The target is a PilZ domain-containing protein from Gammaproteobacteria: MEGVSSKLKSWWQQKNTTKSEPVQTVSEEVMHLFRLRREHRLLQARFSGVEDVFQSLLLEVDLEQNRLLLDEPFPHRFPVQSWVGRRIKVSTSEGGLATRFESRVCDLVQLDQASALVLEMPRDIMAAQRRHHFRVIVNRRMPVDAVVRLPGQGNLAATVLDLSASGIRLSIPGAFSVLEEDAKLCLRLGAESPMVSLLSVRNLMPSTQEDDYTEVGAMMSGLNSSQLKTIERFLVRMQRAQRQQELEAGLA

The starting design is a 68-residue minibinder: MEINKRMILRVLKRDGGPIYLDGNRLRFKKDPKTGKVTGSSVDAPDIEVKASVSKDYVKVDFSPKKKR

The predicted pose of the binder on its target:
Amino acid sequence: MEGVSSKLKSWWQQKNTTKSEPVQTVSEEVMHLFRLRREHRLLQARFSGVEDVFQSLLLEVDLEQNRLLLDEPFPHRFPVQSWVGRRIKVSTSEGGLATRFESRVCDLVQLDQASALVLEMPRDIMAAQRRHHFRVIVNRRMPVDAVVRLPGQGNLAATVLDLSASGIRLSIPGAFSVLEEDAKLCLRLGAESPMVSLLSVRNLMPSTQEDDYTEVGAMMSGLNSSQLKTIERFLVRMQRAQRQQELEAGLA
Amino acid sequence: MEINKRMILRVLKRDGGPIYLDGNRLRFKKDPKTGKVTGSSVDAPDIEVKASVSKDYVKVDFSPKKKR
Repeated sequence: MEGVSSKLKSWWQQKNTTKSEPVQTVSEEVMHLFRLRREHRLLQARFSGVEDVFQSLLLEVDLEQNRLLLDEPFPHRFPVQSWVGRRIKVSTSEGGLATRFESRVCDLVQLDQASALVLEMPRDIMAAQRRHHFRVIVNRRMPVDAVVRLPGQGNLAATVLDLSASGIRLSIPGAFSVLEEDAKLCLRLGAESPMVSLLSVRNLMPSTQEDDYTEVGAMMSGLNSSQLKTIERFLVRMQRAQRQQELEAGLA
Repeated sequence: MEINKRMILRVLKRDGGPIYLDGNRLRFKKDPKTGKVTGSSVDAPDIEVKASVSKDYVKVDFSPKKKR
């Protein structure tokens, strides 16, 4: 009913086919797991009953058996068998982006010449910190413009607080406790052509910085592949610019 | 920062792709003749990545390159 279905397993076959009918979508959480694996993101692991923090890597997302494989925890302070049965908390170790989830180590497998932990598929993945990797920098060369269109209220000039590949956080004028599902976003990234997205509002809260403003956290949908690539390219440029600014400020 | 050396070698064997670390994609290479491991940043060519290899880990340091 909810969660990942067996039909989502077929998305692996897209790489072996030419054009086909629309494929089934996967959840944002599952897509995030595949991204962690593809990008070889270093993970921090904490186990029940052990206070040390360990390094690991997401080796496989197995939708058919509904489980994850993680690399043997490093440093190797304990026999690998001792991890079986423990609860595990996983987070990313990168600055600015943080993902966390909880699971249980249910088994071990051998991959090549090393052990790997088998984890139950986590039910909740906290990825809200993805938006903290991208902060809108006041940059005359790469502006971000946003307008929220609400049925019956017209266009509201919005400030982008945070942007990711599929999510956005905005500040809009007015005190709102709910936004209608027909809300749309017009977004312009630098000199690119504007794009229009549907907003799926996830949360609303009064702004702590400006009276009579509301902060909106939302998912963006209805964008085509070209528009998604435009967002991805823009995020890379912004991350690069932020990294450079940190270096110029004398960090290390 | 210290990274599990075996983990780096596993990534190199699998697809040779970069490891995402501290907001950077770092590409490691192992010289097959000497076994020396070197690193570079994919996203920030102006950043020098120094890698020193120990028994169980690789120590990675970042610094800006100076213009000459």

The site on the target combines strand residues, including Gln55, Ser56, Leu59, Glu60 and Asp71, with neighbouring loops and a little helix. Leu42, Leu57, Leu59 and Phe74 offer nonpolar surface, while Glu60, Asp71, Glu72 and Asp112 supply negative charge. Arg37, Glu39, His40 and Arg41 form a more mixed polar stretch.

None of these binders has been made or assayed, so all structures and binding effects are predictions. Each round mutates the parent, the best design so far, and only a variant that scores above it takes its place.

Round 1 changes Asn4 to Ile in the binder's first strand and Tyr20 to Gln in its second, and scores below the parent. One position becomes greasier and the other loses its aromatic ring. Neither the start nor this variant can be placed reliably on the target, so contacts offer no explanation.

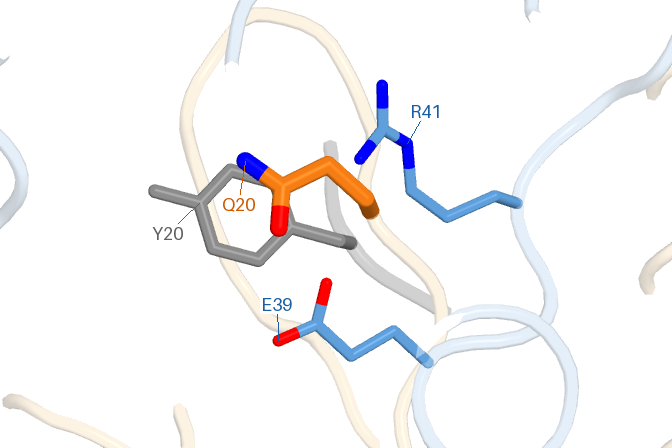
Tyr20 to Gln is overlaid near target Glu39 and Arg41, with the old side chain gray, the new one orange and target residues blue. Only one of the repeated predictions is pictured each time, with dashes for its possible hydrogen bonds; the description keeps to bonds found in a majority of the models.

Round 2 tries Asn4 to Phe and Ile19 to Phe, for a predicted loss. The same two strands each receive a bulky ring, but the binding geometry remains uncertain and neither mutation can be singled out.

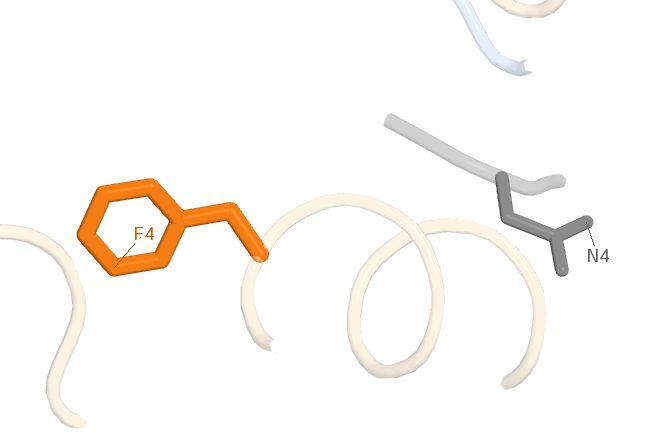
Asn4 to Phe is overlaid, with no target residue close enough to draw.

Round 3 pairs Leu21 to Ile in the second strand with Asp22 to Met in the following loop. It scores above the parent, and both are kept. The binder now has a defined placement, although neither new residue touches the target consistently. Removing a charge or adding a strand-favoring branched side chain may help indirectly.

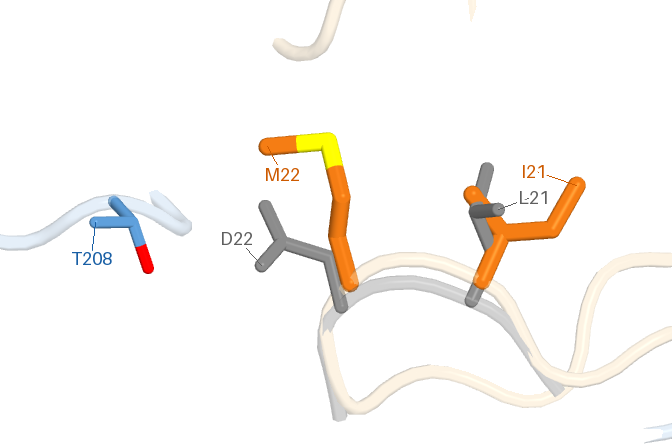
Asp22 to Met and Leu21 to Ile are overlaid, with target Thr208 drawn.

Round 4 makes one mutation, Asn4 to Gln, and the predicted loss is large. In the parent, Asn4 rests against target Phe74 while its backbone hydrogen-bonds to target Gln55. Gln carries the same amide one carbon farther out, yet the variant has no dependable pose, which suggests that room here is limited.

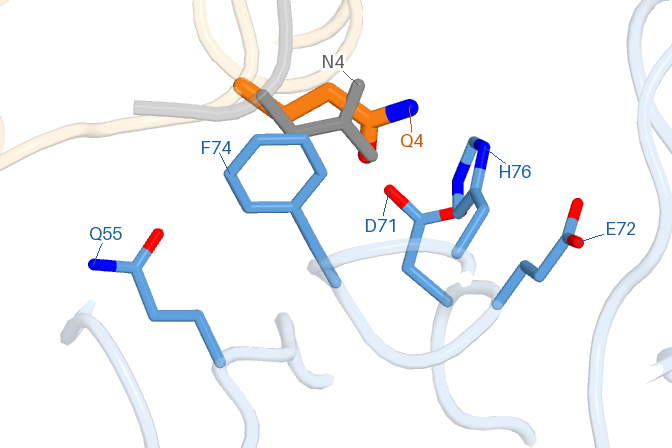
Asn4 to Gln is shown among target Gln55, Asp71, Glu72, Phe74 and His76.

Round 5, Ile3 to Val in the first strand with Val42 to Tyr in the fourth, scores below the parent. Ile3 only grazes target Leu42, Gln55 and Phe74, and the binder's Val42 makes no lasting contact. The variant's placement is unclear, and either the trimmed edge or a disturbed binder sheet could be responsible.

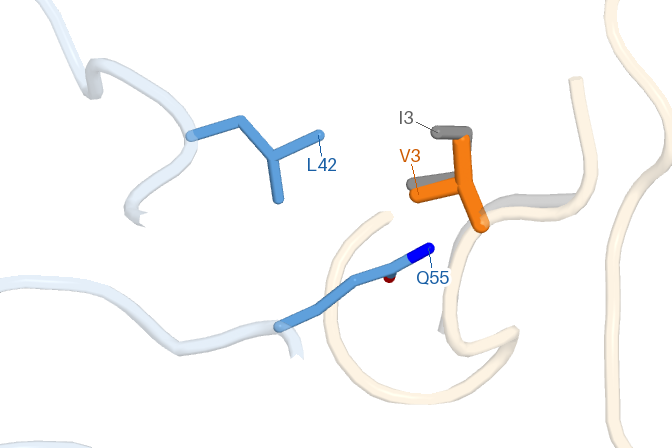
Ile3 to Val is overlaid on the parent's pose beside target Leu42 and Gln55.

Round 6 introduces Val11 to Gln in the binder's helix and Pro45 to Gln in a loop, and scores far below the parent. Val11 sits against target His40, whereas Pro45 has no regular partner on the target. The pose becomes unreliable, perhaps because a long polar side chain suits His40 poorly, or because the loop loses proline's rigidity.

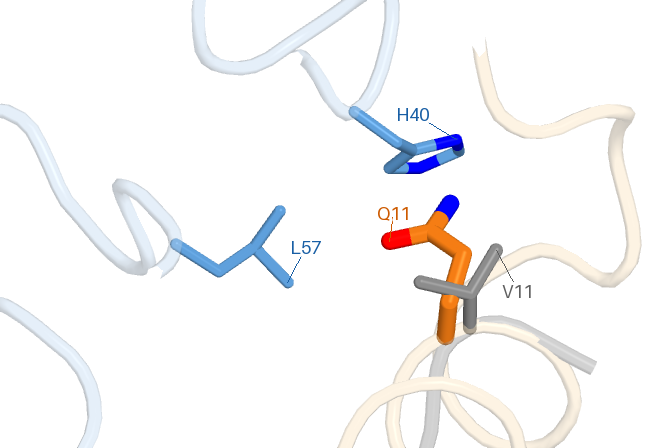
Val11 to Gln is overlaid near target His40 and Leu57.

Round 7 combines Asn4 to Ser with Tyr20 to Val, a predicted gain that carries both forward. Ser4 preserves the contacts with target Gln55 and Phe74. Val20 retains the backbone-to-backbone hydrogen bonds with target His40 and Leu42 and the packing against Arg41, and also meets Glu39. Valine favors an extended backbone, which may suit this strand-like pairing. The binder shifts too, moving its Met7 from target Leu42 to Gln55, Ser56 and Asp71, so the credit cannot be given to one change.

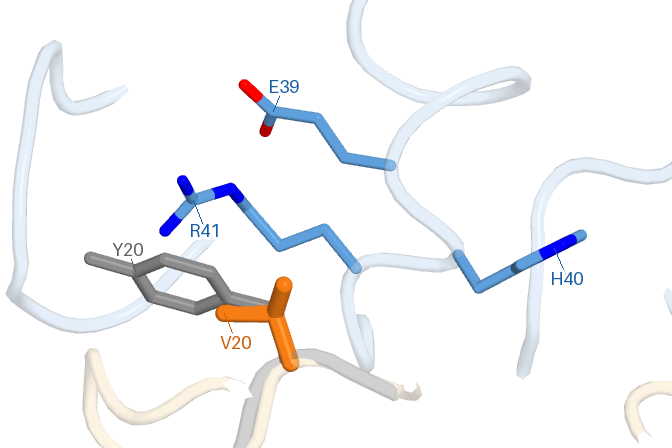
Tyr20 to Val is overlaid beside target Glu39, His40 and Arg41.

In round 8, Val11 to Ser alone scores below the parent. Serine still touches target His40 and even hydrogen-bonds to it. However, the pose moves, and the binder's Arg14 trades its hydrogen bond to the backbone of target Leu59 for bonds to the backbones of Arg37 and Arg38. Valine's nonpolar bulk may seat the helix in a way that is worth more than an added hydrogen bond.

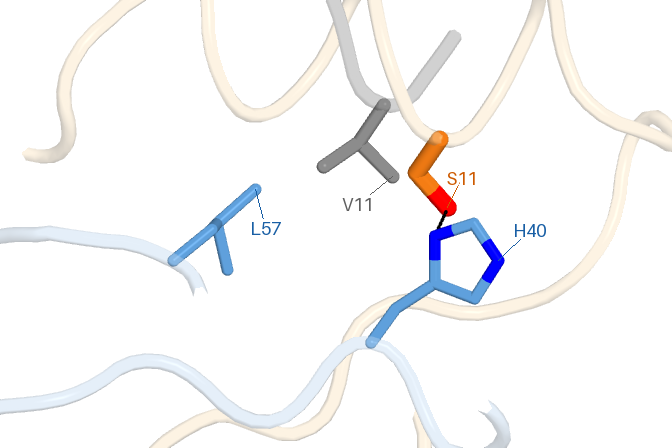
Val11 to Ser is shown with target His40 and Leu57.

Round 9 changes Ser4 to Phe and returns Met22 to Asp, giving a large predicted loss. The parent's Ser4 lies against target Phe74, and its Met22 brushes target Ser93 and Glu94. The variant cannot be placed with confidence. A ring could crowd position 4, as Gln seems to, and Asp could be repelled by Glu94, but the two effects are not separated.

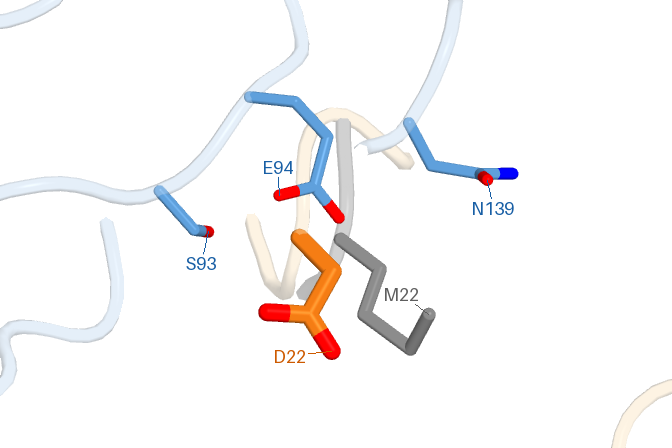
Met22 to Asp is overlaid near target Ser93, Glu94 and Asn139.

Round 10 mutates Arg25 to Asn in the third strand and scores far below the parent. Arg25 has no persistent contact with the target, so the interface does not explain why the pose becomes uncertain. Asparagine is a poor strand former and may unsettle the binder's own fold.

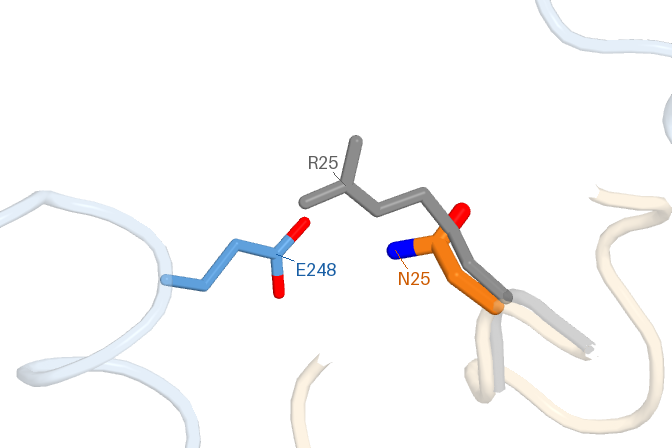
Arg25 to Asn is overlaid, with target Glu248 drawn.

Round 11 brings together Ile3 to His, Arg10 to His and Val11 to Thr, at a large predicted loss. From the parent's helix, Arg10 forms salt bridges with target Asp71 and Asp112, lies along Leu59 and hydrogen-bonds to the backbone of Leu111. Histidine is shorter and mostly neutral, so it is unlikely to do all this. That makes it a plausible cause, but the variant has no clear pose and the other two mutations may contribute.

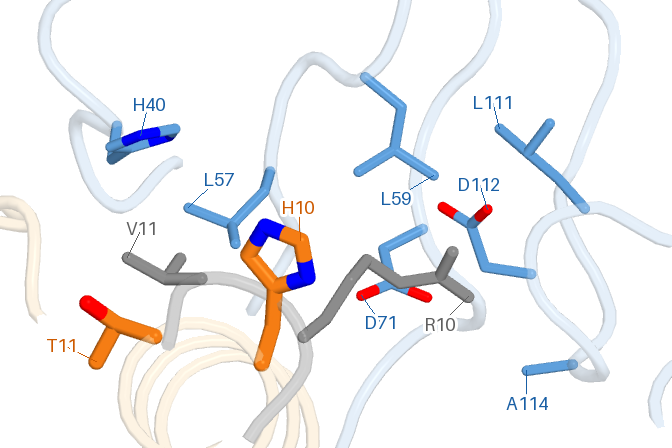
Arg10 to His and Val11 to Thr are overlaid among target residues including His40, Leu59, Asp71 and Asp112.

Round 12, Ser40 to Ala in the binder's fourth strand, scores above the parent and is kept. Neither side chain engages the target steadily. Elsewhere, the binder's Met7 regains target Leu42 and leaves Asp71, a more natural setting for a nonpolar side chain. Any benefit is probably indirect.

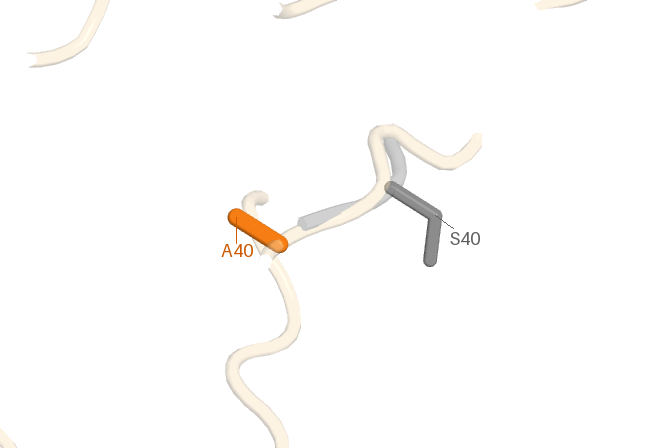
Ser40 to Ala is overlaid, with no target residue near enough to appear.

Round 13 makes Val11 to Ala, Asp15 to Glu and Ile47 to Met, and scores far below the parent. Val11 and the loop residue Asp15 both touch target His40, with Asp15 adding a hydrogen bond, while Ile47 in the fifth strand has no stable contact. Altering both of these His40 partners may be why no reliable placement remains, though an effect on the fold is also possible.

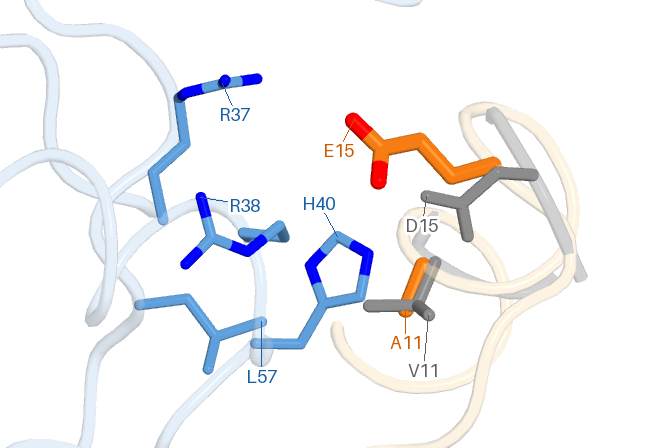
Asp15 to Glu and Val11 to Ala are overlaid near target Arg37, Arg38, His40 and Leu57.

With Met7 to Asn and Val20 to Glu, round 14 produces a large predicted loss. Met7 reaches from the helix across target Leu42, Gln55, Ser56 and Leu57, a patch that short, polar Asn would struggle to cover. Glu at position 20 would bring negative charge near target Glu39 and might disturb the backbone pairing. Either could account for the poorly defined pose.

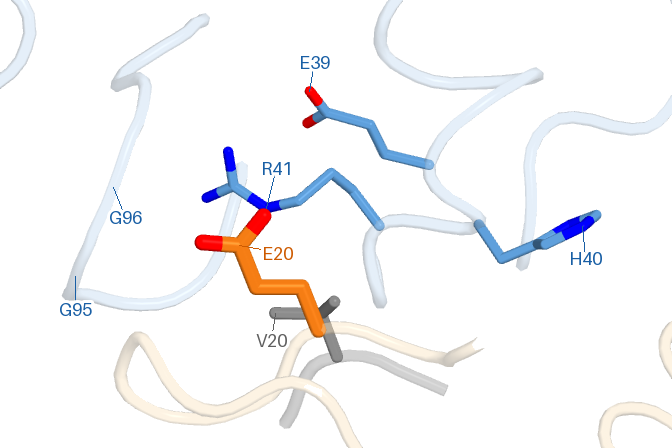
Val20 to Glu is shown with target Glu39, His40, Arg41, Gly95 and Gly96.

Round 15 changes Met22 to Leu in the loop, plus Asn24 to Leu and Leu26 to Val in the third strand. The result is a predicted gain, and all three stay. Leu22 only skims target Glu94, much as Met22 does, and the other two positions make no consistent contact before or after. The contacts do not explain the gain, which may come from a better-formed strand.

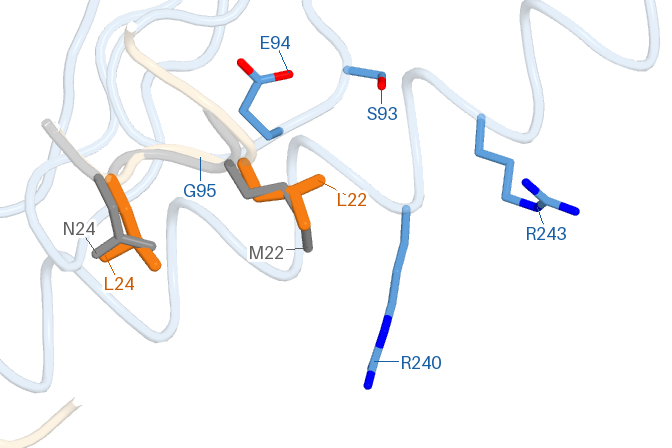
Met22 to Leu and Asn24 to Leu are shown with target Ser93, Glu94, Gly95, Arg240 and Arg243.

Round 16 tries Arg14 to His, Asp15 to Glu and Ile19 to Leu, and scores below the parent. Despite lying near the like charge of target Arg37, the helix residue Arg14 forms salt bridges with target Glu60 and Asp112 and bonds to the backbone of Leu59. His14 manages only packing and a hydrogen bond with Asp112. Glu15 keeps hold of target His40 and adds a salt bridge to Arg37, while position 19 stays peripheral. The binder's Arg6 gains a salt bridge to target Asp71, and its Met7 loses target Leu42. The new charge pairs apparently do not repay what is lost, though no mutation is tested alone.

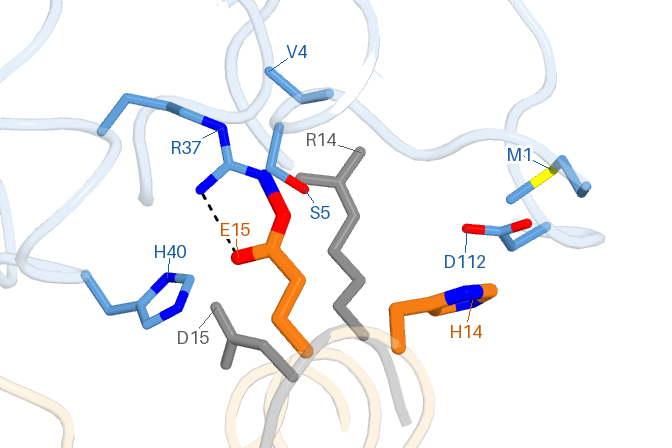
Arg14 to His and Asp15 to Glu are overlaid among target residues including Arg37, His40 and Asp112.

The best design comes from round 15 and scores far above the start: MEISKRMILRVLKRDGGPIVILGLRVRFKKDPKTGKVTGASVDAPDIEVKASVSKDYVKVDFSPKKKR

It carries Asn4 to Ser, Tyr20 to Val, Leu21 to Ile, Asp22 to Leu, Asn24 to Leu, Leu26 to Val and Ser40 to Ala, and its interface is predicted with confidence.

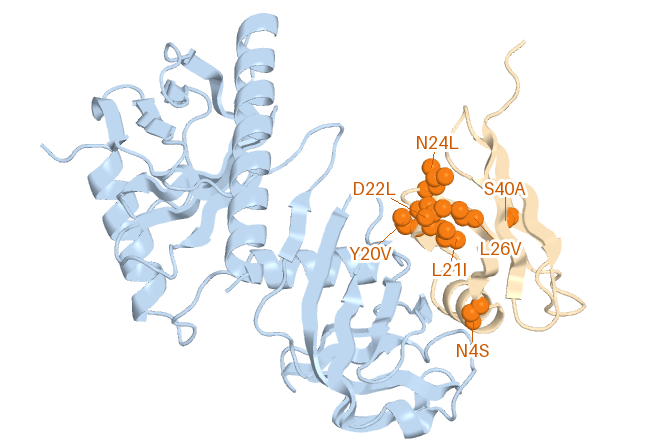
The whole final complex shows the target in pale blue, the binder in pale orange and the side chains that differ from the start as orange spheres.

Against this target, the predictions favor a binder helix that offers both nonpolar packing and long, positive side chains. Met7 covers the target patch around Leu42 and Leu57. Arg6, Arg10 and Arg14 reach the target's acidic Glu72, Asp71, Asp112 and Glu60, while Val11 and Asp15 meet target His40. Every replacement of Val11 accompanies a predicted loss, but only serine is tested alone, and the case for the other helix residues rests on contacts and combined mutations.

Beside the helix, the predictions favor a small residue such as Ser4 against target Phe74, which the binder's Tyr57 also touches, with the backbone of binder Glu2 bonding to target Gln55. Position 20 appears best served by a strand-forming residue such as valine, pairing with the backbone of target His40 and Leu42 while the binder's Ile21 leans on that leucine. Nonpolar residues are favored at position 22.

The changes to avoid, on these predictions, are longer or bulkier side chains at position 4, polar replacements at 7 and 11, histidine in place of Arg10 or Arg14, and acids at 20 or 22. Positions without steady target contacts deserve care as well, since the predictions prefer Arg to Asn at binder position 25 and Ala to Ser at position 40.